# Antibody Fv variants against the enamine deaminase RidA

The target was the bacterial enamine deaminase RidA: MEKQFYSGTWQQQRAFSPAVATTGGRTLWVAGHGGLHGADKPLDGDFDGQARQAFKNLAATLEGAGGKLTDIVTMTVFIIDARYGERFIEIRKEFFPSGEYPASALITAAGFARPNMMVEIQCVAVVPE

The starting Fv, numbered sequentially along each chain, was: VH: QVQLVQSGAEVKKPGSSVKVSCKASGYDFSASFVHWVRQAPGQGLEWMGEILTESGVTDYNQRFKGRVTITADESTSTAYMELSSLRSEDTAVYYCARYGGKIPFALAIWGQGTLVTVSS VL: DIVMTQTPLSLSVTPGQPASISCRSSQSLEDEDGVTLLHWYLQKPGQSPQLLIYEVSKRASGVPDRFSGSGSGTDFTLKISRVEAEDVGVYYCMQSVYYPYTFGQGTKLEIK

Computed backbone of the complex, before any changes:
Amino acid sequence: MEKQFYSGTWQQQRAFSPAVATTGGRTLWVAGHGGLHGADKPLDGDFDGQARQAFKNLAATLEGAGGKLTDIVTMTVFIIDARYGERFIEIRKEFFPSGEYPASALITAAGFARPNMMVEIQCVAVVPE
Amino acid sequence: QVQLVQSGAEVKKPGSSVKVSCKASGYDFSASFVHWVRQAPGQGLEWMGEILTESGVTDYNQRFKGRVTITADESTSTAYMELSSLRSEDTAVYYCARYGGKIPFALAIWGQGTLVTVSS
Amino acid sequence: DIVMTQTPLSLSVTPGQPASISCRSSQSLEDEDGVTLLHWYLQKPGQSPQLLIYEVSKRASGVPDRFSGSGSGTDFTLKISRVEAEDVGVYYCMQSVYYPYTFGQGTKLEIK
């Protein structure tokens, strides 16, 4: 299995790659994950808490499937308000300390399946066979 | 097979610190959480915190805020828990644990435990 | 913190007889996705805790079918249909819905 992270100009500072190429491996199609589950208390109104918890929940799901966060090749991120975009970018850097980021779109949504959700992350990963 | 093997028992004086190690084998260490749980003699279990080993992101029980540090070394597949400013009530068996392979959020795999005794 | 309260704190059981342990949480453990992260552990004398039941009612690998779990919301039960000598130890319920993860105070099971 091989991965190549394409260099961007400005995309690196926003914690994503313009493209990621893979050859081989097993593809994981990962459902959207929010951050309301697993928190130390209800995270209503706590964007940073929900975003961090969403990444931890993704890491747990990937572990169960034989993967890890760095196996994510692309993600689509939904946030409740565009003013949280910069906070999300900074939080994503915490979870990818190598600086090798997945491809990404960051989208403002009108709402989620739950009224108190503020962020949801859907992704595709490629793991070793 | 998946194993967590901890460092040996320690005797410490109040005010000092202890660093307990947890060496993992039989799985990809970088793809997991490591949790720490302690048990005072004759008492129940108390969750201390966790680390996501691939990123180094931690979360701590606020009861230990400022005194506990959890780290991981991927090159040796070893997690560490350091507890500072030790008191006699910190005398306990300290366990590391992780989730089961297909059982997220349940601590299914445990180390053998490390007895830390704090006495003058 | 979510407080987990177990009853009874100790049990003395004749071999072959049933046992039942109750666990109550200080708030609902049902998350908005309908998953309840309530687990049961057995700590045999001199050993580390071992997972018996996860997600209320699912048996961990290698756990005999005489162990069963049930419950919802705030009230949960572990049942042993026929207690055997090897079942001696302390039973803990544990929740992993909210940080910090918390355990019940334990139920010691002994053989009469």
């Amino acid at each position: 299995m091989e991965k190549q992270f394409y260099s961007g100009t400005w995309q690196q500072q926003r914690a994503f790659s313009p493209a990621v190429a893979t050859t081989g491996g097993r593809t994981l199609w990962v459902a959207g994950h929010g951050g309301l589950h697993g928190a130390d208390k209800p995270l209503d109104g706590d964007f940073d808490g929900q975003a961090r918890q969403a990444f931890k929940n993704l890491a747990a799901t990937l572990e169960g499937a034989g993967g890890k966060l760095t196996d994510i090749v692309t993600m689509t991120v939904f946030i409740i308000d565009a003013r949280y975009g910069e906070r999300f970018i900074e939080i994503r850097k915490e979870f990818f300390p190598s600086g090798e980021y997945p491809a990404s779109a960051l989208i403002t949504a009108a709402g989620f399946a739950r009224p108190n959700m503020m962020v949801e992350i859907q992704c595709v990963a490629v793991v070793p066979e | 097979q998946v194993q967590l093997v901890q460092s040996g028992a320690e005797v410490k004086k109040p005010g000092s610190s202890v660093k307990v190690s947890c060496k993992a084998s039989g799985y990809d260490f970088s793809a997991s959480f490591v949790h720490w749980v302690r048990q005072a003699p004759g008492q129940g279990l108390e969750w201390m915190g966790e680390i996501l080993t691939e990123s180094g992101v931690t979360d701590y029980n606020q009861r230990f805020k400022g005194r506990v540090t959890i780290t991981a070394d991927e090159s040796t597949s070893t997690a560490y828990m350091e507890l500072s400013s030790l008191r006699s009530e910190d005398t306990a068996v300290y366990y590391c644990a992780r989730y089961g392979g297909k059982i997220p959020f349940a601590l299914a795999i445990w180390g053998q435990g490390t007895l830390v005794t704090v006495s003058s | 913190d979510i407080v987990m309260t177990q009853t009874p704190l100790s049990l003395s059981v004749t071999p072959g007889q049933p046992a039942s342990i109750s666990c109550r949480s200080s708030q609902s453990l049902e998350d908005e996705d309908g998953v309840t992260l309530l687990h049961w552990y057995l700590q045999k004398p001199g050993q580390s805790p071992q997972l018996l039941i996860y997600e209320v009612s699912k048996r961990a690998s290698g756990v005999p079918d005489r162990f069963s779990g049930s419950g919802s919301g705030t009230d949960f039960t572990l049942k042993i249909s026929r207690v055997e000598a090897e079942d001696v130890g302390v039973y803990y319920c544990m929740q992993s819905v909210y940080y910090p993860y918390t355990f019940g105070q334990g139920t010691k099971l002994e053989i009469k």

All structures and effects on binding described here were inferred by computation, not measured.

## 1. Heavy-chain L52V/R98Y

In the starting design, the initial reference, heavy-chain L52 lay against target A59 and F95, and heavy-chain R98 formed a salt bridge with target E63. The modelled interface deteriorated. V52 only grazed target K56, and Y98 scarcely reached E63. Lost hydrophobic packing, lost charge pairing or both could have been responsible.

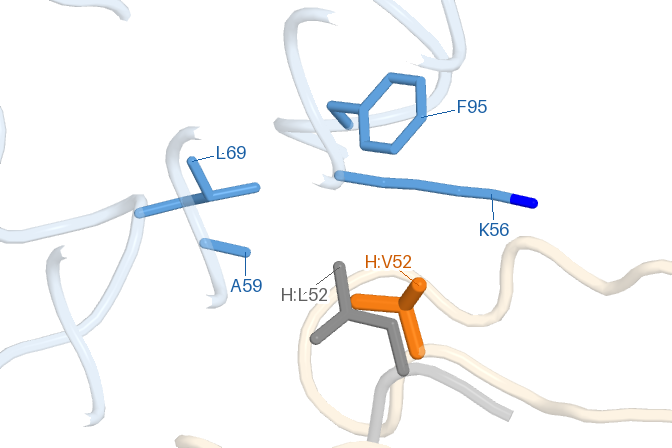
Heavy-chain L52V with target K56, A59, L69 and F95; close-ups show the old side chain in gray, the new in orange and target residues in blue. Each close-up shows one of several predicted models, with close polar atoms joined by dashes; the text counts only contacts that most of the models share.

## 2. Heavy-chain D59E, light-chain V97T

Heavy-chain D59 paired with target K56, while light-chain V97 shared a backbone hydrogen bond with target G38. The step was predicted to be neutral, and the reference stood. Both interactions survived, presumably because glutamate kept the charge and the backbone bond did not require valine.

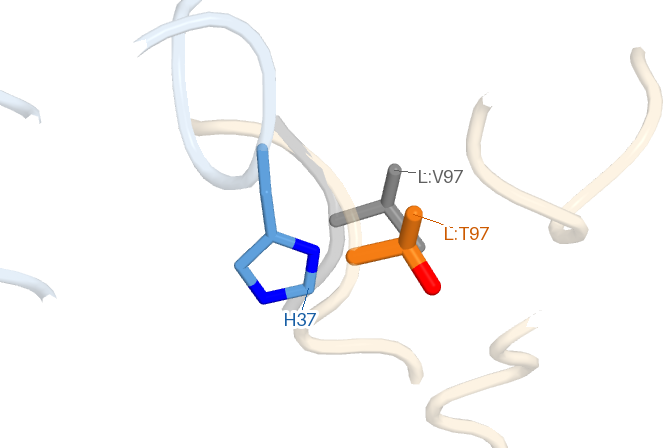
Light-chain V97T with target H37.

## 3. Heavy-chain V34A/E54I

Heavy-chain V34 had no stable target contact; heavy-chain E54 touched target K68 and L69 and hydrogen-bonded to the backbone of L69 and T70. The result was a predicted gain, and this variant became the reference. I54 rested against all three residues, while A34 still made no lasting contact. A nonpolar side chain may have suited this patch by avoiding partial burial of a charge, although neither mutation was tested alone.

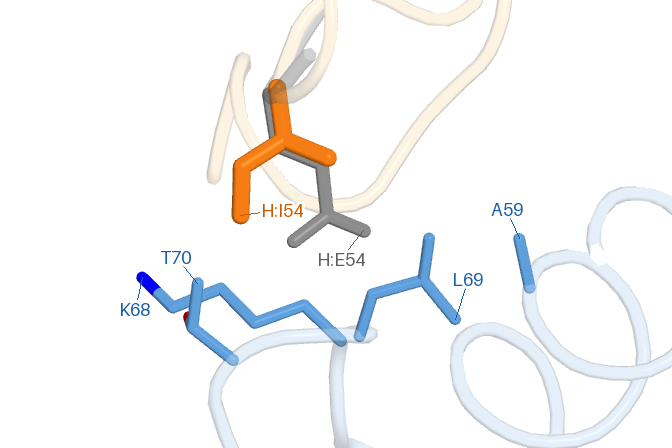
Heavy-chain E54I with target A59, K68, L69 and T70.

## 4. Heavy-chain F105Y

Heavy-chain F105, in CDR-H3, sat against the target helix at N57 and A60. The calculation favored the mutation, which was carried forward. Y105 kept the A60 contact and hydrogen-bonded to N57, suggesting that its hydroxyl satisfied a polar neighbor while the ring continued to pack.

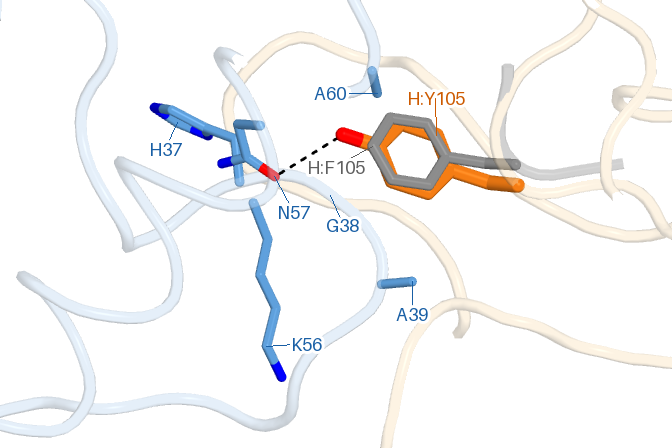
Heavy-chain F105Y with target residues including H37, N57 and A60.

## 5. Heavy-chain G101D

The backbone of heavy-chain G101 was hydrogen-bonded to that of target G64. The mutation caused a large predicted loss and was dropped. D101 found no stable partner, and heavy-chain I54 left target K68 and L69, although some contacts formed elsewhere. The loop may have needed glycine's small size or backbone freedom.

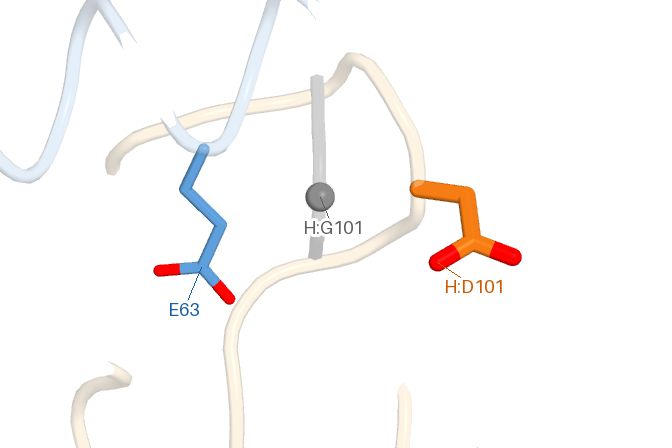
Heavy-chain G101D with target E63.

## 6. Heavy-chain F33L

Heavy-chain F33, in CDR-H1, covered target K56 and A59. The modelled interface deteriorated sharply, so phenylalanine was retained. L33 made no persistent contact, implying that hydrophobicity alone could not replace the ring's reach and flat face.

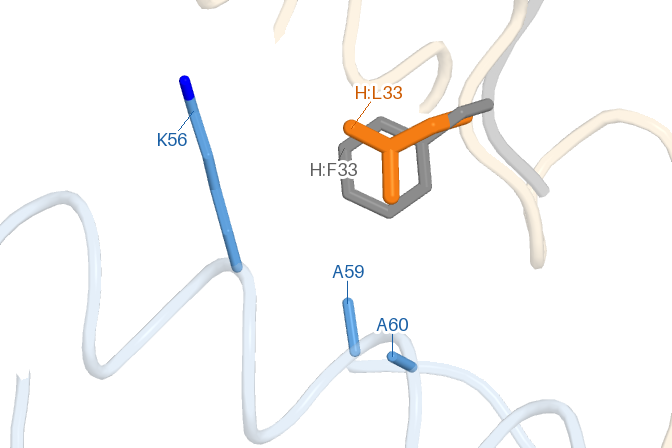
Heavy-chain F33L with target K56, A59 and A60.

## 7. Heavy-chain A31E, light-chain S96T

Heavy-chain A31 touched target E63, and light-chain S96 brushed target G38 and A39. The variant was expected to be a weaker binder than the reference and was set aside. E31 met target G66 instead, and the T96 backbone hydrogen-bonded to target H37. Placing an acid near E63 may have been costly, but that effect was not isolated.

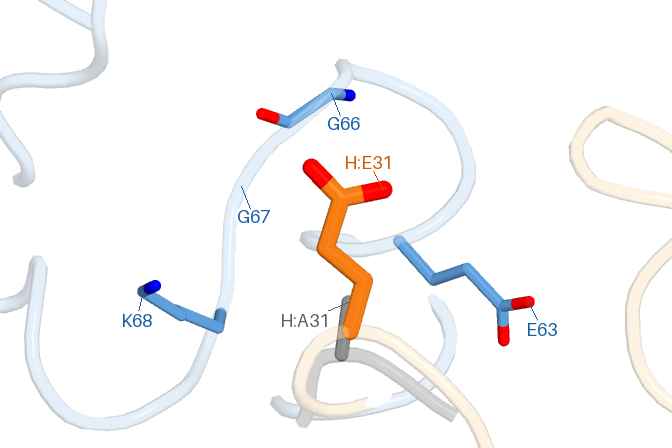
Heavy-chain A31E with target E63, G66, G67 and K68.

## 8. Heavy-chain A31N/G101Y

Heavy-chain A31 and G101 engaged adjacent target residues, E63 through packing and G64 through the backbone. The calculation strongly disfavored the pair, leaving the reference unchanged. N31 hydrogen-bonded to the target G66 backbone and touched G67, but Y101 held no contact. As in step 5, removing the glycine was a plausible cause, though A31N may have contributed.

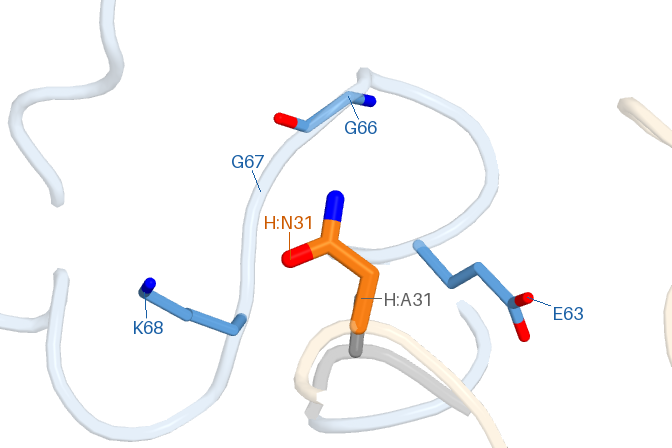
Heavy-chain A31N with target E63, G66, G67 and K68.

## 9. Heavy-chain S55G

Heavy-chain S55, in CDR-H2, leaned on target F95. The mutation was predicted to be highly deleterious and was not kept. The binding pose shifted, G55 only skimmed target E94, and heavy-chain I54 moved from target K68, L69 and T70 to F95 and P97. Serine probably helped position the loop, through packing or by limiting flexibility.

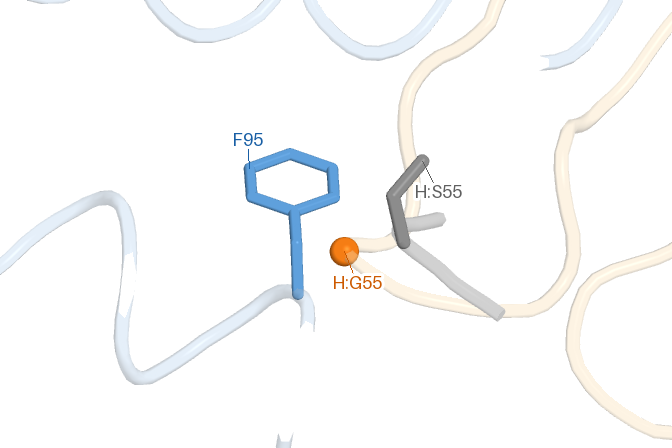
Heavy-chain S55G with target F95, the earlier binder superimposed on the new pose.

## 10. Heavy-chain D59Y, light-chain V97L

Heavy-chain D59 formed a salt bridge with target K56; in this reference, light-chain V97 shared a backbone hydrogen bond with target D40. A large predicted loss followed, and neither mutation was retained. Y59 packed against and hydrogen-bonded to D40, while L97 touched target H37 and made a backbone bond with G38. These contacts may have been poor compensation for the salt bridge, although the bulkier leucine could also have mattered.

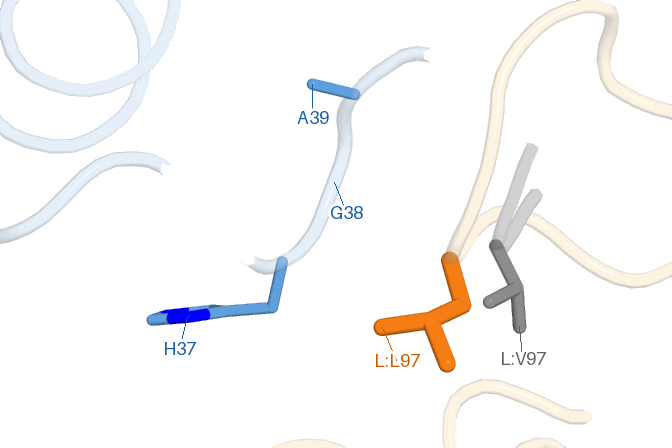
Light-chain V97L with target H37, G38 and A39.

## 11. Heavy-chain L52V/S55K

Heavy-chain L52 and S55 both contacted target F95, with L52 also reaching A59. The variant was expected to be a much weaker binder, and the reference stood. The complex could not be modelled reliably, so no contacts were available to explain the result.

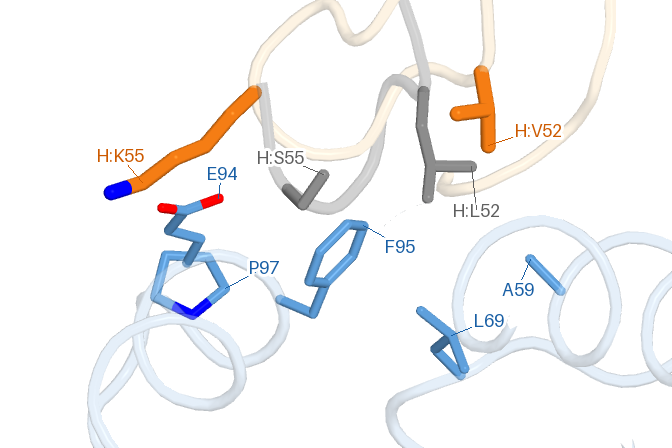
Heavy-chain L52V/S55K with target A59, L69, E94, F95 and P97.

## 12. Heavy-chain T53V, light-chain Y98D

Heavy-chain T53 lacked a stable target contact, while light-chain Y98, in CDR-L3, lay against target K41 and P42. The modelled interface improved, and both mutations entered the reference. D98 formed a salt bridge with K41 and both touched and hydrogen-bonded to target H37; V53 remained without a partner.

Elsewhere, light-chain E30 and E32 gained hydrogen bonds to the target backbone, while light-chain D33 lost its salt bridge with target R114 and heavy-chain S30 and I54 loosened from target K68. Charge complementarity with K41 was a likely benefit, but an indirect effect of T53V could not be excluded.

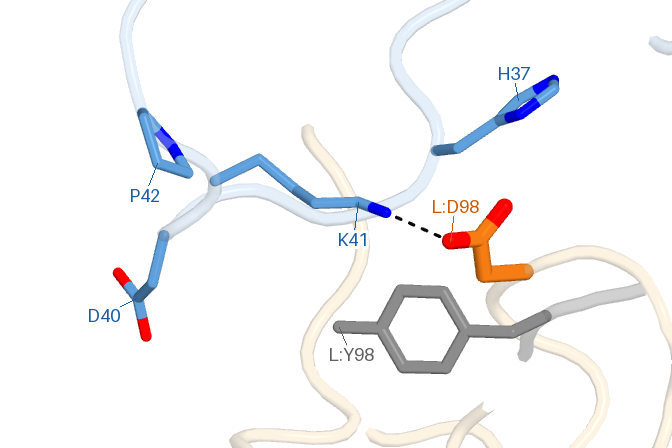
Light-chain Y98D with target H37, D40, K41 and P42.

## 13. Heavy-chain F33N, light-chain D31N

Heavy-chain F33 now spanned target K56, A59 and A60, whereas light-chain D31 only grazed target G38, A39 and R114. The step was strongly disfavored by the calculation and was discarded. N33 lost hold of the helix, and N31 remained peripheral. Together with step 6, this pointed to the missing ring as the likelier cause.

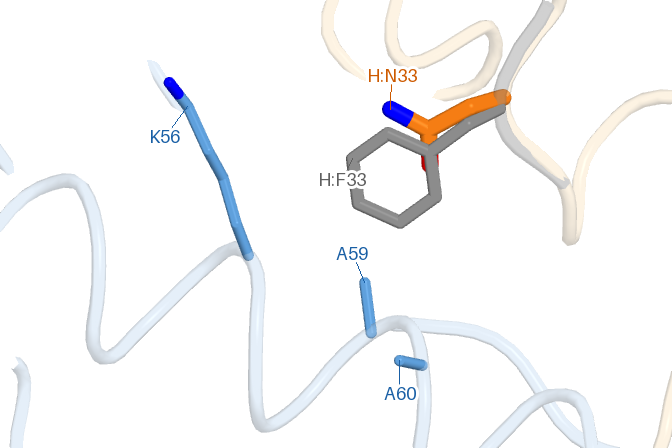
Heavy-chain F33N with target K56, A59 and A60.

## 14. Heavy-chain S30R/F33V

Heavy-chain S30 made marginal contact with target K68, and heavy-chain F33 covered target K56, A59 and A60. The predicted loss was large, so the reference was kept. No reliable binding geometry emerged, leaving ring removal and repulsion between R30 and K68 as conjectures.

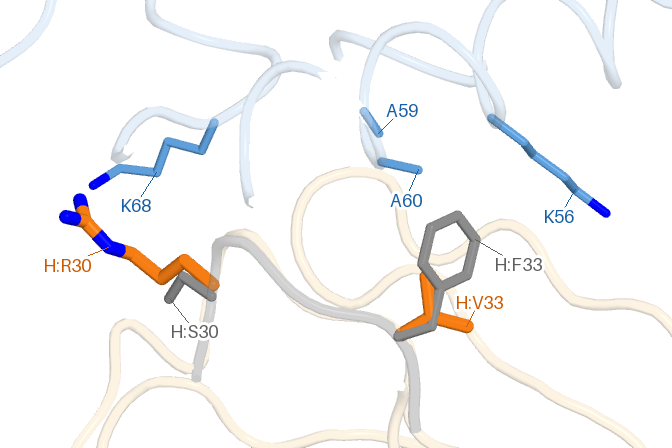
Heavy-chain S30R/F33V superimposed on the reference pose, with target K56, A59, A60 and K68.

## 15. Heavy-chain D59W, light-chain E30M

Heavy-chain D59 paired with target K56; light-chain E30 shared a backbone hydrogen bond with target A39 but sat near the like-charged D40. The combination was predicted to be deleterious and was not adopted. W59 packed against K56 and target F95, and M30 preserved the backbone bond. Losing the salt bridge may have outweighed the new packing and any relief of repulsion.

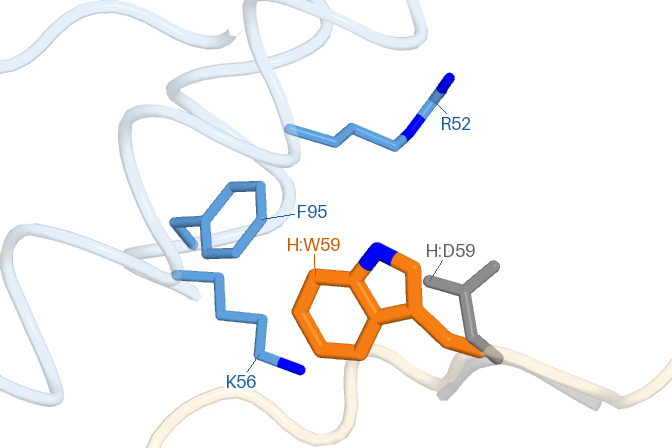
Heavy-chain D59W with target R52, K56 and F95.

## The resulting design and the target's preferences

The best design came from step 12 and was expected to be a much stronger binder than the start. It carried heavy-chain V34A/T53V/E54I/F105Y and light-chain Y98D.

Its sequence was: VH: QVQLVQSGAEVKKPGSSVKVSCKASGYDFSASFAHWVRQAPGQGLEWMGEILVISGVTDYNQRFKGRVTITADESTSTAYMELSSLRSEDTAVYYCARYGGKIPYALAIWGQGTLVTVSS VL: DIVMTQTPLSLSVTPGQPASISCRSSQSLEDEDGVTLLHWYLQKPGQSPQLLIYEVSKRASGVPDRFSGSGSGTDFTLKISRVEAEDVGVYYCMQSVDYPYTFGQGTKLEIK

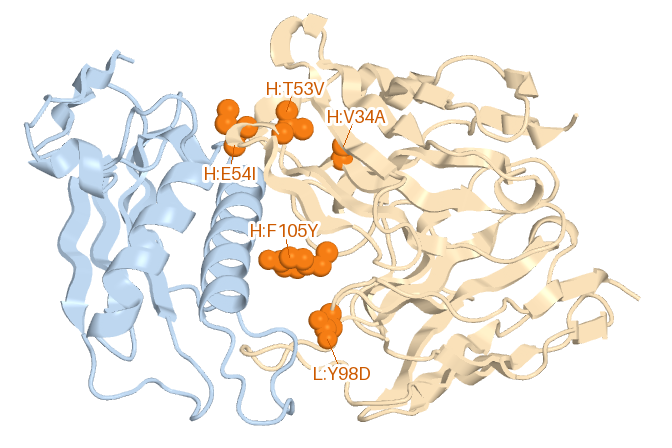
The final complex, with the target in pale blue, the binder in pale orange and side chains differing from the start as orange spheres.

Along the target helix from K56 to G64, the predictions favored aromatic packing flanked by complementary charges. Heavy-chain F33 and Y105 supplied the rings, the latter adding a hydrogen bond to target N57. Heavy-chain E50 and either acid at position 59 paired with target K56, and heavy-chain R98 paired with target E63.

Around target L69, T70 and F95, the preferred design placed nonpolar heavy-chain L52, I54 and V57 beside a small S55. At the target loop bearing H37 and K41, it placed an acid at light-chain position 98. Several of these preferences rested on paired mutations, and heavy-chain E50 and V57 were never varied.

The calculation argued most directly against giving up the heavy-chain F33 ring, adding a side chain at heavy-chain G101 or removing that of heavy-chain S55. With less certain attribution, it also disfavored enlarging heavy-chain A31, shortening heavy-chain L52 and trading the salt bridges to target K56 or E63 for aromatic bulk.